# A nanobody loop against a PqqD family protein

A binder at this site has to satisfy two kinds of chemistry. The target, an HPr-rel-A system PqqD family protein from Gammaproteobacteria, presents a strand whose backbone can take hydrogen bonds, next to helices that mix hydrophobic side chains with polar and acidic ones. All structures here are computed, and every statement about binding is a prediction drawn from a modeled interface, with nothing measured.

Target sequence, possibly a single domain: MDDSERLPRRAVLARLAISESGFVFDPTTGHSFIVNETGLVVLRRLQAGSPMRDLIVTLQDDYDAAPAELERDVLEFVGSLRKLVDAQ

Starting nanobody: QVQLVESGGGLVQAGGSLRLSCAASGFTGPIYSMAWYRQAPGKEREWVAAIIVESGTTRYADSVKGRFTISRDNAKNTVYLQMNSLKPEDTAVYYCNVLEIENPGMLLMYWGQGTQVTVSA

Here is the predicted structure of the unmutated complex.
Amino acid sequence: MDDSERLPRRAVLARLAISESGFVFDPTTGHSFIVNETGLVVLRRLQAGSPMRDLIVTLQDDYDAAPAELERDVLEFVGSLRKLVDAQ
Amino acid sequence: QVQLVESGGGLVQAGGSLRLSCAASGFTGPIYSMAWYRQAPGKEREWVAAIIVESGTTRYADSVKGRFTISRDNAKNTVYLQMNSLKPEDTAVYYCNVLEIENPGMLLMYWGQGTQVTVSA
């Protein structure tokens, strides 16, 4: 699966204002949301340009969850993120 | 779409009481928490009280403990703030805040337009 079809564009990710506590503001859409600790890790790695597969592999090393379950959660998070930032 | 409508603000003498309401509508997902914030002139917005919907757990800022009570109507997405023993320093615009669950790890944040509370000496 091509990352460009699943991930928000890099410029869109870069515009997000992210606090250390997990508050996220998108000044273009006006959306505010809160991410948990895992979501913050995911979001910051995506901003840094990590490919999806590298991100999933890295998270599998850090968490004691079934690999398929973790991948599904990450894909759901990314899908929601894309929908929020691309909706306008 | 999503709407948060605060009501119940007004002018009251110190020592009096007010009850704020926030009617929440238009959500497509479950609500994680409902809360009240306030902003006095020239100050930053500050948290006042919150309720976690699933557990019913309530929390309060130290400045309002024992005087304010947050509660929720389980049949409706309506949150209340009972404010007793009001002081002039409670004067502020009070805002309703809702966190909606979008997915595991992501909460959407919504704000109401605010309702003015003025406490005269």
């Amino acid at each position: 699966m091509d990352d460009s079809e699943r991930l928000p564009r890099r410029a869109v990710l870069a515009r997000l204002a992210i606090s250390e506590s997990g508050f996220v503001f998108d000044p273009t859409t006006g959306h505010s949301f809160i991410v948990n600790e895992t979501g913050l890790v995911v979001l910051r790695r995506l901003q840094a340009g990590s490919p999806m597969r590298d991100l999933i592999v890295t998270l599998q090393d850090d968490y004691d969850a079934a690999p398929a379950e973790l991948e599904r959660d990450v894909l759901e998070f990314v899908g929601s993120l894309r929908k929020l930032v691309d909706a306008q | 779409q999503v709407q948060l409508v605060e009501s119940g603000g007004g002018l009251v003498q110190a020592g009096g009481s007010l009850r704020l309401s926030c009617a929440a509508s238009g959500f497509t997902g479950p609500i994680y928490s409902m809360a009240w914030y306030r902003q006095a002139p020239g100050k930053e917005r500050e948290w006042v009280a919150a309720i976690i919907v699933e557990s019913g757990t309530t929390r309060y800022a130290d400045s309002v403990k024992g005087r304010f009570t947050i509660s929720r109507d389980n049949a409706k997405n309506t949150v209340y703030l009972q404010m007793n023993s009001l002081k002039p320093e409670d004067t502020a615009v009070y805002y309703c805040n809702v966190l909606e669950i979008e997915n595991p790890g992501m909460l959407l944040m919504y704000w109401g337009q605010g309702t003015q509370v003025t406490v005269s000496a």

Numbering is sequential along each chain, without an antibody scheme. The nanobody meets the target through its CDR3 loop, at positions 99 to 109; the contacted residues with lower numbers are the target's. Each design modifies the baseline, meaning the best design so far, and is compared with it.

## The loop along the strand and helices

The first design is Gly105Met/Leu108Arg/Met109Ile. Gly105 makes only a backbone hydrogen bond with target Asn36, and Leu108 rests on Leu84. Met109 covers Phe23, Ser32 and Ile34 and pairs its backbone with Ser32. Predicted affinity stands far above that of the start, and this becomes the baseline. Met105 keeps the hydrogen bond and packs against Asn36, Thr38, Gly39, Asp73, Val74 and Phe77. Arg108 stays on Leu84, Ile109 adds Phe33, and neighboring loop residues also gain contacts. Methionine probably fills space that glycine leaves empty, though its contribution is not isolated.

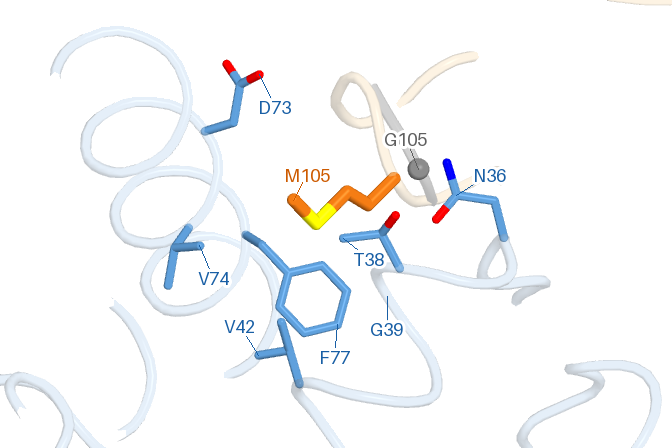
Gly105Met beside target Asn36, Thr38, Val74 and Phe77, with the old side chain gray, the new one orange and target residues blue. The close-ups each come from a single predicted structure, whose polar contacts are dashed; a bond that most other predictions lack is treated as absent in the text.

In Pro104Gly/Leu107Ala/Ile109Tyr, the outgoing proline touches Asp73 and bonds through its backbone to Asn36, Leu107 pairs with the Ile34 backbone, and Ile109 covers the strand surface. This binder is expected to bind worse. The backbone bonds survive and tyrosine keeps isoleucine's partners, but glycine loses Asp73, while Glu102 loses Ser80 and Asn103 loses Phe77. A more flexible loop may sit less securely on the helix, despite some contacts gained elsewhere.

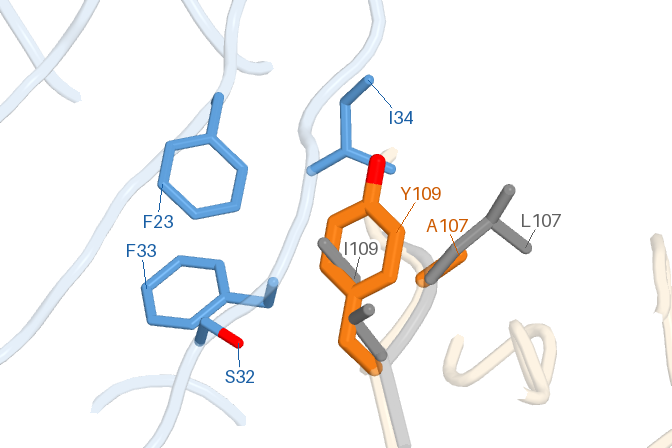
Ile109Tyr and Leu107Ala with target Phe23, Ser32, Phe33 and Ile34.

Glu102Thr/Leu107Ile/Arg108His replaces a glutamate hydrogen-bonded to Ser80, the leucine paired with Ile34 and the arginine on Leu84. The modeled interface becomes weaker. Ile107 keeps the pairing and His108 adds a hydrogen bond to His31, but Thr102 hardly reaches Ser80. Leu99 also leaves Ile34 and Met106 leaves Leu84, so lost packing may outweigh the new bond.

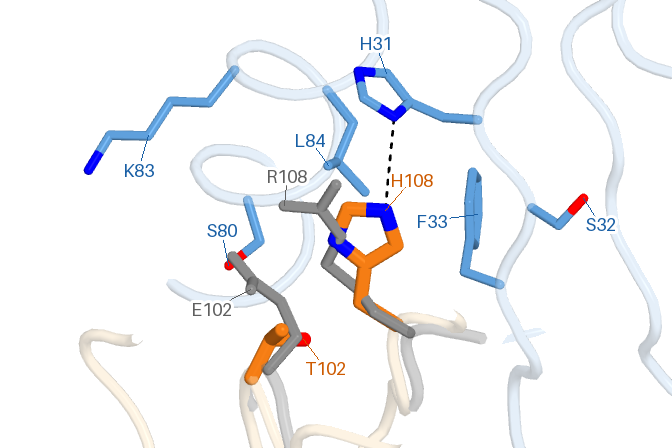
Arg108His and Glu102Thr near target His31, Ser80 and Leu84.

Leu107Phe/Ile109His changes both residues that pair with the strand backbone, at Ile34 and Ser32 respectively. The prediction is a steep decline from the baseline. Phe107 adds packing on Ile34, but His109 loses Phe33 and trades the backbone pairing for a different hydrogen bond to Ser32. Met105 also stops packing on Asn36. A polar ring may suit this largely hydrophobic patch poorly.

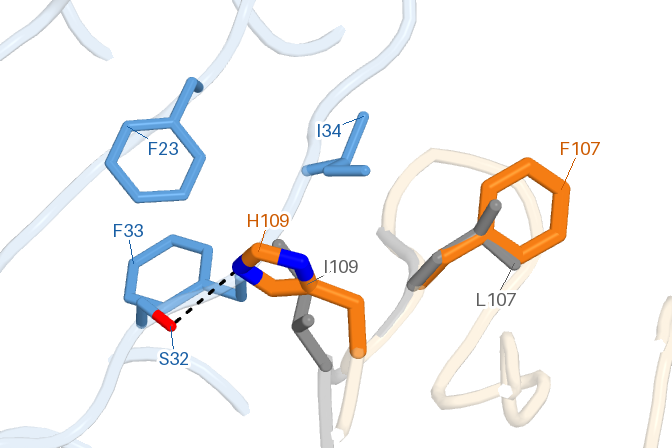
Ile109His and Leu107Phe with target Phe23, Ser32, Phe33 and Ile34.

## The turn beside Asn36 and Asp73

Asn103Val/Met105Trp/Arg108Tyr replaces an asparagine that lies on Glu76 and Phe77 and hydrogen-bonds to Ser80, along with the methionine between the helices and the arginine on Leu84. Computed affinity falls sharply. No reliable bound arrangement emerges, so the contacts cannot explain the result. Valine lacks a hydrogen-bonding side chain, and tryptophan may be too bulky for methionine's space.

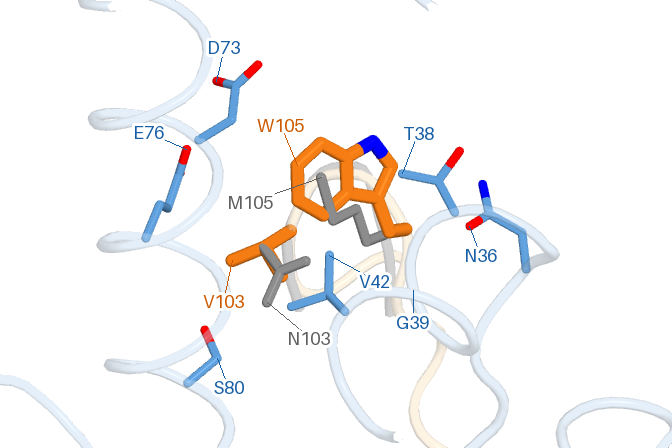
Met105Trp and Asn103Val near target Asn36, Thr38, Asp73 and Ser80.

Pro104Arg/Met105Thr alters the adjacent residues whose backbones bond to Asn36 and whose side chains meet Asp73. Predicted affinity ends up far below the baseline's, and the model cannot place the binder with confidence. Threonine is probably too short to reach Val74 and Phe77 as methionine does, although arginine may share responsibility.

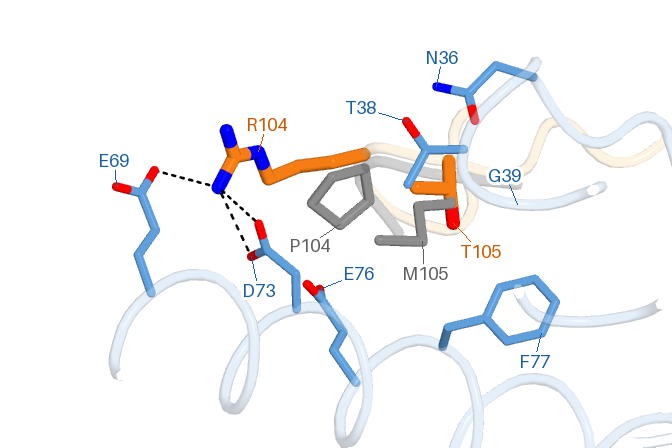
Met105Thr and Pro104Arg near target Asn36, Glu69, Asp73 and Phe77.

## The strand edge and its neighbors

In Arg108Phe/Ile109Thr, the old residues touch Leu84 and the strand patch around Phe23, respectively. The binder is predicted to hold the target less well. Phe108 adds Phe33, but Thr109 packs only on Ile34 and bonds to Ser32 without the backbone pairing. Met105 loses its packing on Asn36. The smaller, polar threonine probably leaves the aromatic surface less well covered.

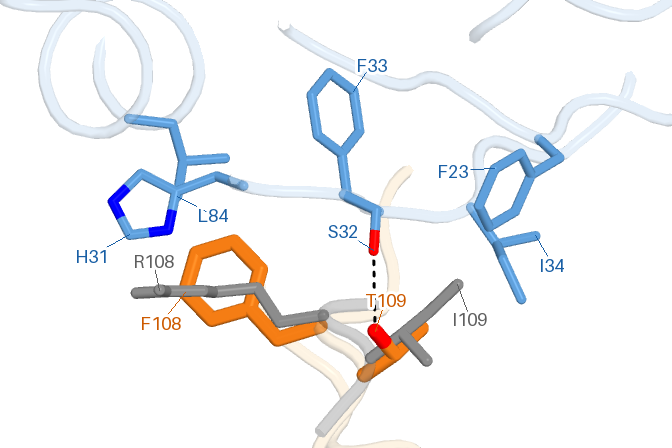
Ile109Thr and Arg108Phe with target Phe23, Ser32, Phe33, Ile34 and Leu84.

Leu99Val/Pro104Lys/Ile109Tyr replaces the proline on Asp73 and two residues that pack on Ile34. The modeled interface weakens greatly. Lys104 forms salt bridges with Glu69 and Asp73, but Val99 has no stable contact, Tyr109 retains only Ile34, and Met105 no longer packs on Asn36. Pairing charges apparently cannot make up for a loosened hold on the strand.

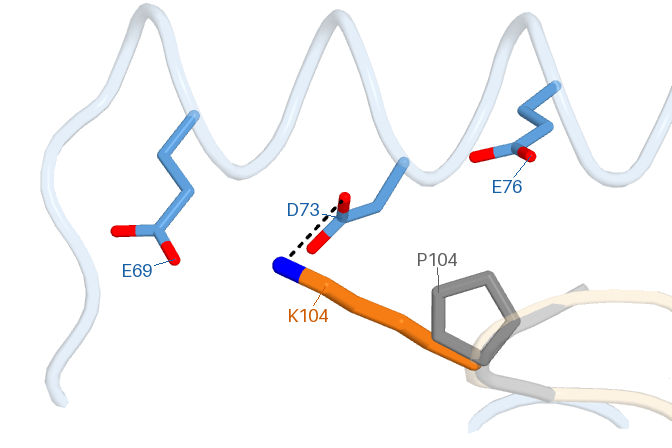
Pro104Lys with target Glu69, Asp73 and Glu76.

Leu107Asn/Ile109Gln puts amides in place of the hydrophobic residues paired with Ile34 and Ser32. The computed result is a decline from the baseline. Both backbone pairings persist and Gln109 adds a bond to Ser32, yet its packing on the strand disappears. Met106 gains Val35 while Met105 loses packing on Asn36. Hydrogen bonds seem a poor substitute for nonpolar cover here.

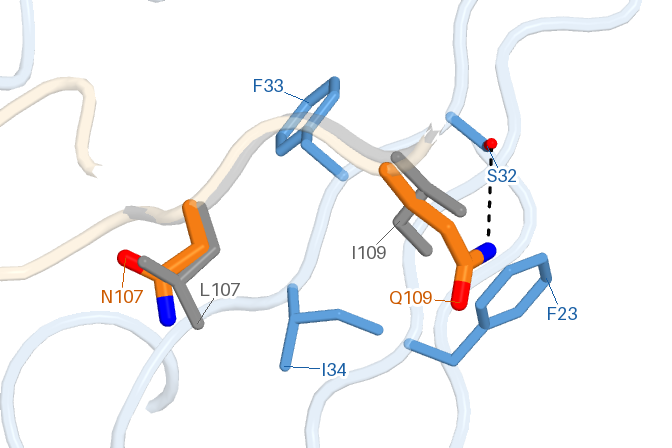
Ile109Gln and Leu107Asn with target Phe23, Ser32, Phe33 and Ile34.

## The helix face from Asp73 to Leu84

Leu99Gly/Asn103Asp/Pro104Leu changes the residues resting on Ile34, on Glu76, Phe77 and Ser80, and on Asp73, in that order. Predicted affinity drops steeply, and there is no dependable model of the complex. Aspartate would bring negative charge near Glu76 and glycine removes a packing side chain, but neither explanation is tested alone.

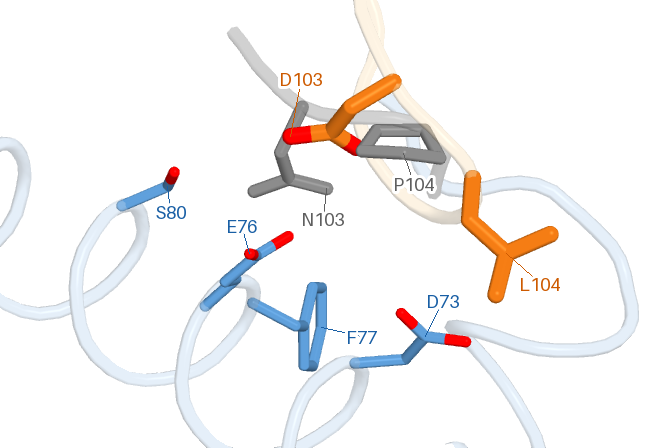
Pro104Leu and Asn103Asp near target Asp73, Glu76, Phe77 and Ser80.

Pro104Ala/Arg108Val shrinks the residues touching Asp73 and Leu84. Predicted affinity stands above the baseline's, and both replacements are carried forward. Ala104 preserves the Asn36 bond and the Asp73 contact, and Val108 still meets Leu84. Unchanged contacts do not explain the gain. Alanine may relax the turn, or valine may favor an extended backbone.

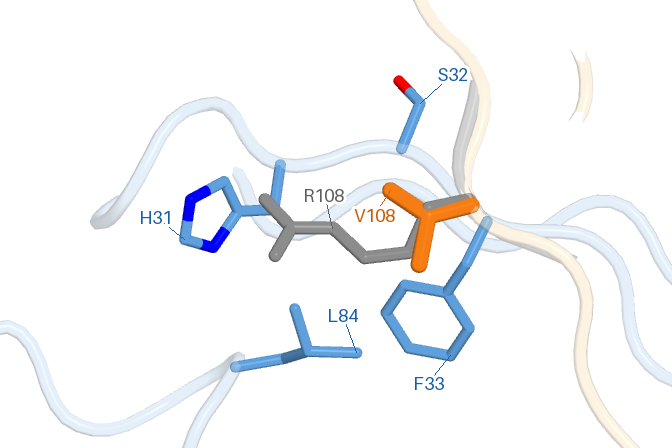
Arg108Val with target His31, Ser32, Phe33 and Leu84.

Asn103Lys/Val108Ile/Ile109Phe enlarges the residues on Ser80, Leu84 and the strand patch. The binder is expected to bind far worse, and its position on the target is uncertain. Lysine may not reproduce asparagine's short-range bond to Ser80, and phenylalanine may crowd the strand.

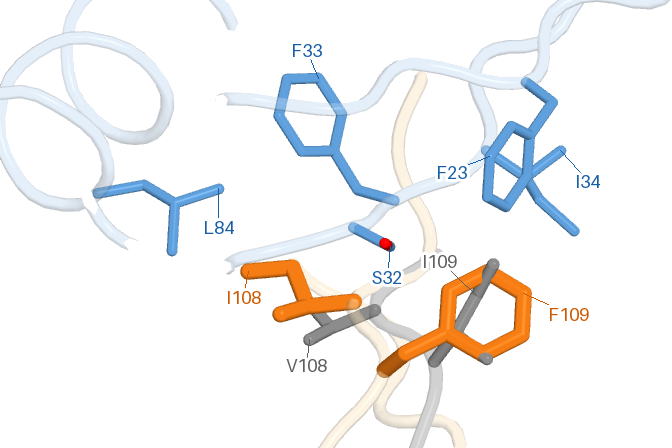
Ile109Phe and Val108Ile near target Phe23, Phe33, Ile34 and Leu84.

Asn103Glu/Leu107Tyr/Val108Glu again replaces the asparagine bonded to Ser80, together with the residues at Ile34 and Leu84. The computed interface becomes much weaker. Tyr107 adds packing on Ile34, but Glu103 lies on Glu76 and Phe77 without the Ser80 bond, and Glu108 only grazes Ser32 and Leu84. Glu102's bond to Ser80 and Ile109's backbone pairing also go. Added negative charge probably suits neither the acidic nor the hydrophobic surface.

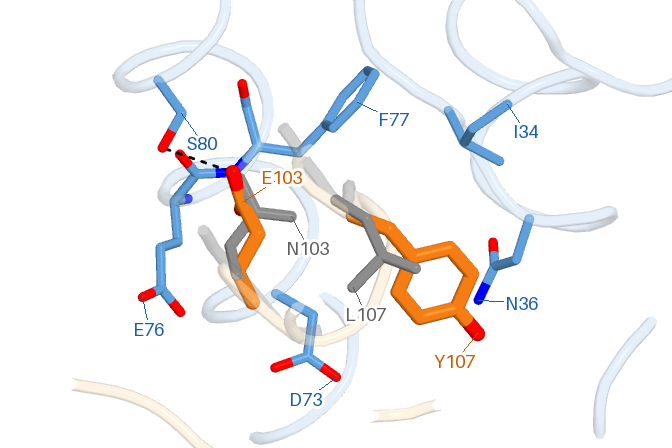
Asn103Glu and Leu107Tyr near target Ile34, Glu76, Phe77 and Ser80.

## The Ser80 rim and the flanking loops

In Gly29Asn/Thr58Lys/Glu102Arg, the first two positions lie in the binder's CDR1 and CDR2 and make no lasting target contact, while Glu102 packs on and hydrogen-bonds to Ser80. The prediction is an improvement, giving a new baseline. Asn29 and Lys58 also lack steady contacts, and Arg102 touches Ser80 without the bond. The contacts offer no explanation, though a more positive binder might complement the nearby acidic residues.

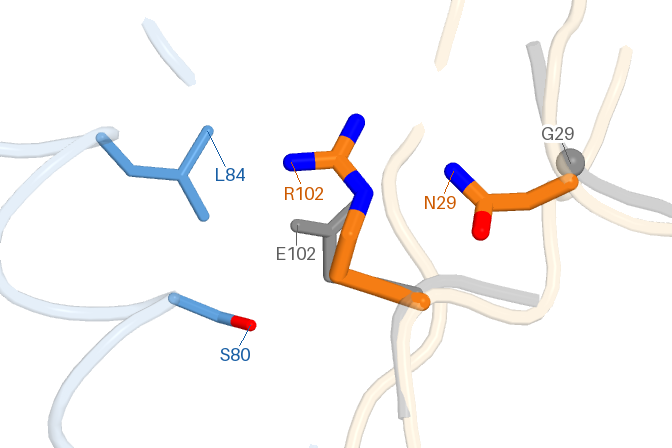
Glu102Arg and Gly29Asn, with target Ser80 and Leu84.

## The contacts along CDR3

Ala104Arg/Met105Ser/Ile109Leu replaces the alanine on Asp73, the methionine reaching Val74 and Phe77, and the isoleucine over Phe23. Modeled affinity falls far, with no trustworthy placement of the binder. Serine would probably leave methionine's space empty, but the accompanying replacements prevent a firm assignment.

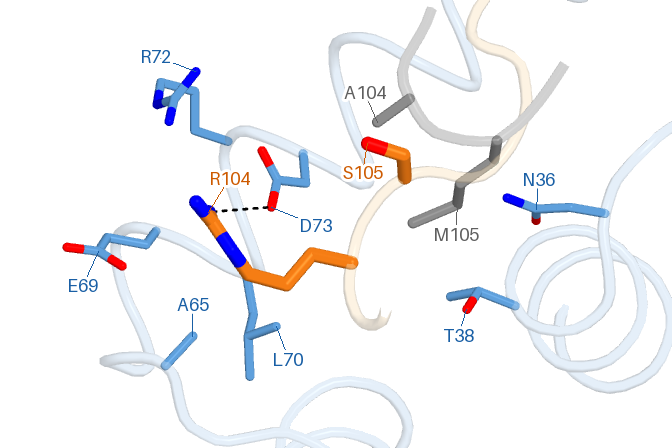
Met105Ser and Ala104Arg near target Asn36, Thr38, Glu69 and Asp73.

Leu99Lys/Arg102Lys places lysines where leucine touches Ile34 and arginine touches Ser80. Predicted affinity sits below the baseline's. Lys99 still packs on Ile34, while Lys102 makes only a glancing contact with Ser80. A charge beside the hydrophobic Ile34 may be costly, and positive charge alone appears insufficient.

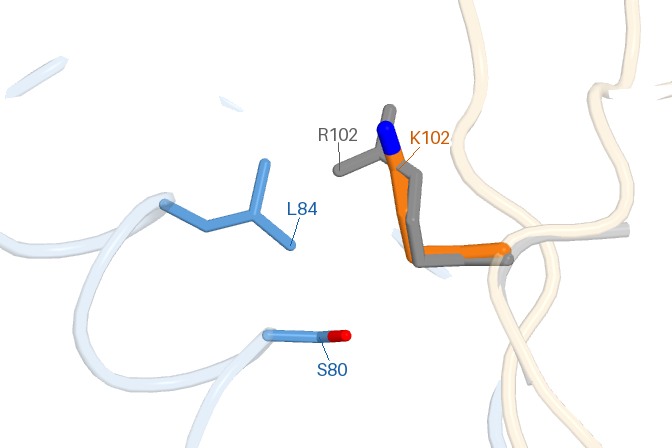
Arg102Lys with target Ser80 and Leu84.

Leu99Ile/Asn103Arg/Ile109Val combines conservative changes to two residues on Ile34 with replacement of the asparagine bonded to Ser80. The binder is predicted to bind much worse, and no convincing complex forms in the model. Arginine is the most drastic change and a plausible cause, though the other two may disturb strand packing.

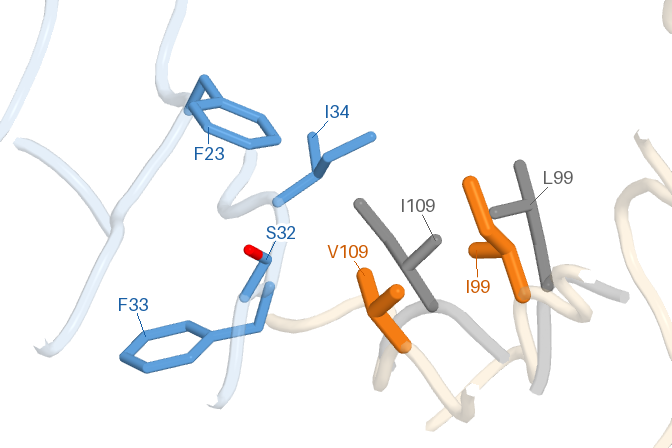
Ile109Val and Leu99Ile near target Phe23, Ser32, Phe33 and Ile34.

Asn103Leu/Ala104Met puts hydrophobic side chains where asparagine meets Glu76, Phe77 and Ser80 and alanine meets Asp73. The predicted interface weakens severely, leaving the binding geometry unresolved. Leucine cannot supply the amide's hydrogen bond, and methionine may crowd the turn.

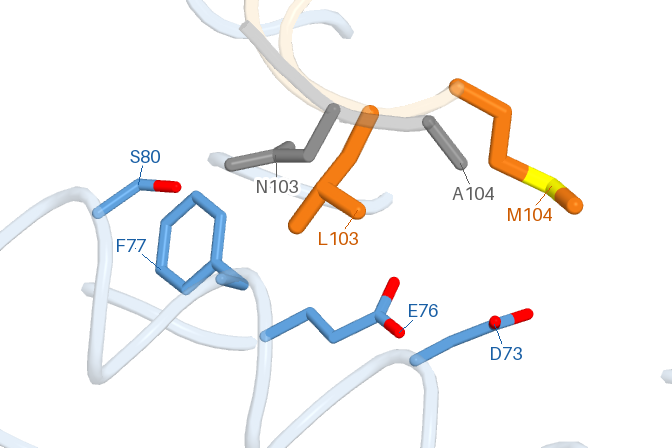
Asn103Leu and Ala104Met near target Asp73, Glu76, Phe77 and Ser80.

## What the target asks of a binder

The best design differs from the start by Gly29Asn/Thr58Lys/Glu102Arg/Pro104Ala/Gly105Met/Leu108Val/Met109Ile. It is predicted to bind far better than the start, and its interface is modeled with confidence.

Final sequence: QVQLVESGGGLVQAGGSLRLSCAASGFTNPIYSMAWYRQAPGKEREWVAAIIVESGTKRYADSVKGRFTISRDNAKNTVYLQMNSLKPEDTAVYYCNVLEIRNAMMLVIYWGQGTQVTVSA

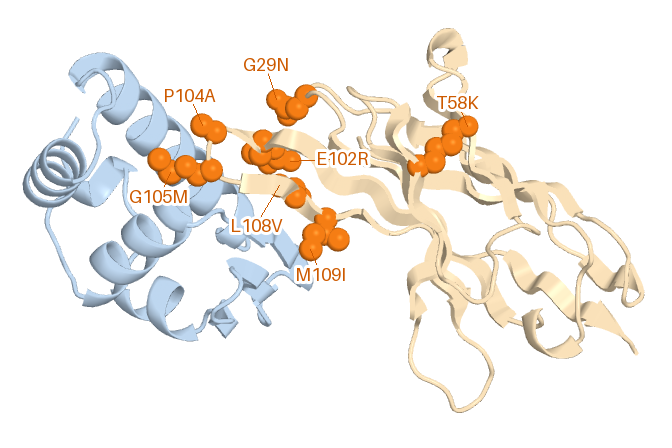
The final complex, with the target pale blue, the binder pale orange and the side chains that differ from the start as orange spheres.

The predictions favor a CDR3 whose backbone bonds to the target's Asn36, Ile34 and Ser32 through positions 104, 105, 107 and 109. Hydrophobic side chains supply most of the packing. Met105 reaches between the helices, and Met106, which is never varied, spans Phe33, Phe77, Ser80, Leu81 and Leu84. Ile109 covers Phe23, Phe33 and Ile34, supported by Leu99. At the margins, the favored combination has asparagine at 103 to bond with Ser80, a small alanine at 104, valine at 108 against Leu84 and arginine at 102.

The predictions disfavor designs that replace Asn103 or Met105, put a long side chain at 104, or put a polar or aromatic one at 109. They also weigh against adding acidic residues beside Glu76 or Leu84, and against gaining a salt bridge or hydrogen bond at the expense of strand packing. Because replacements always come in groups, these preferences are inferences from combinations.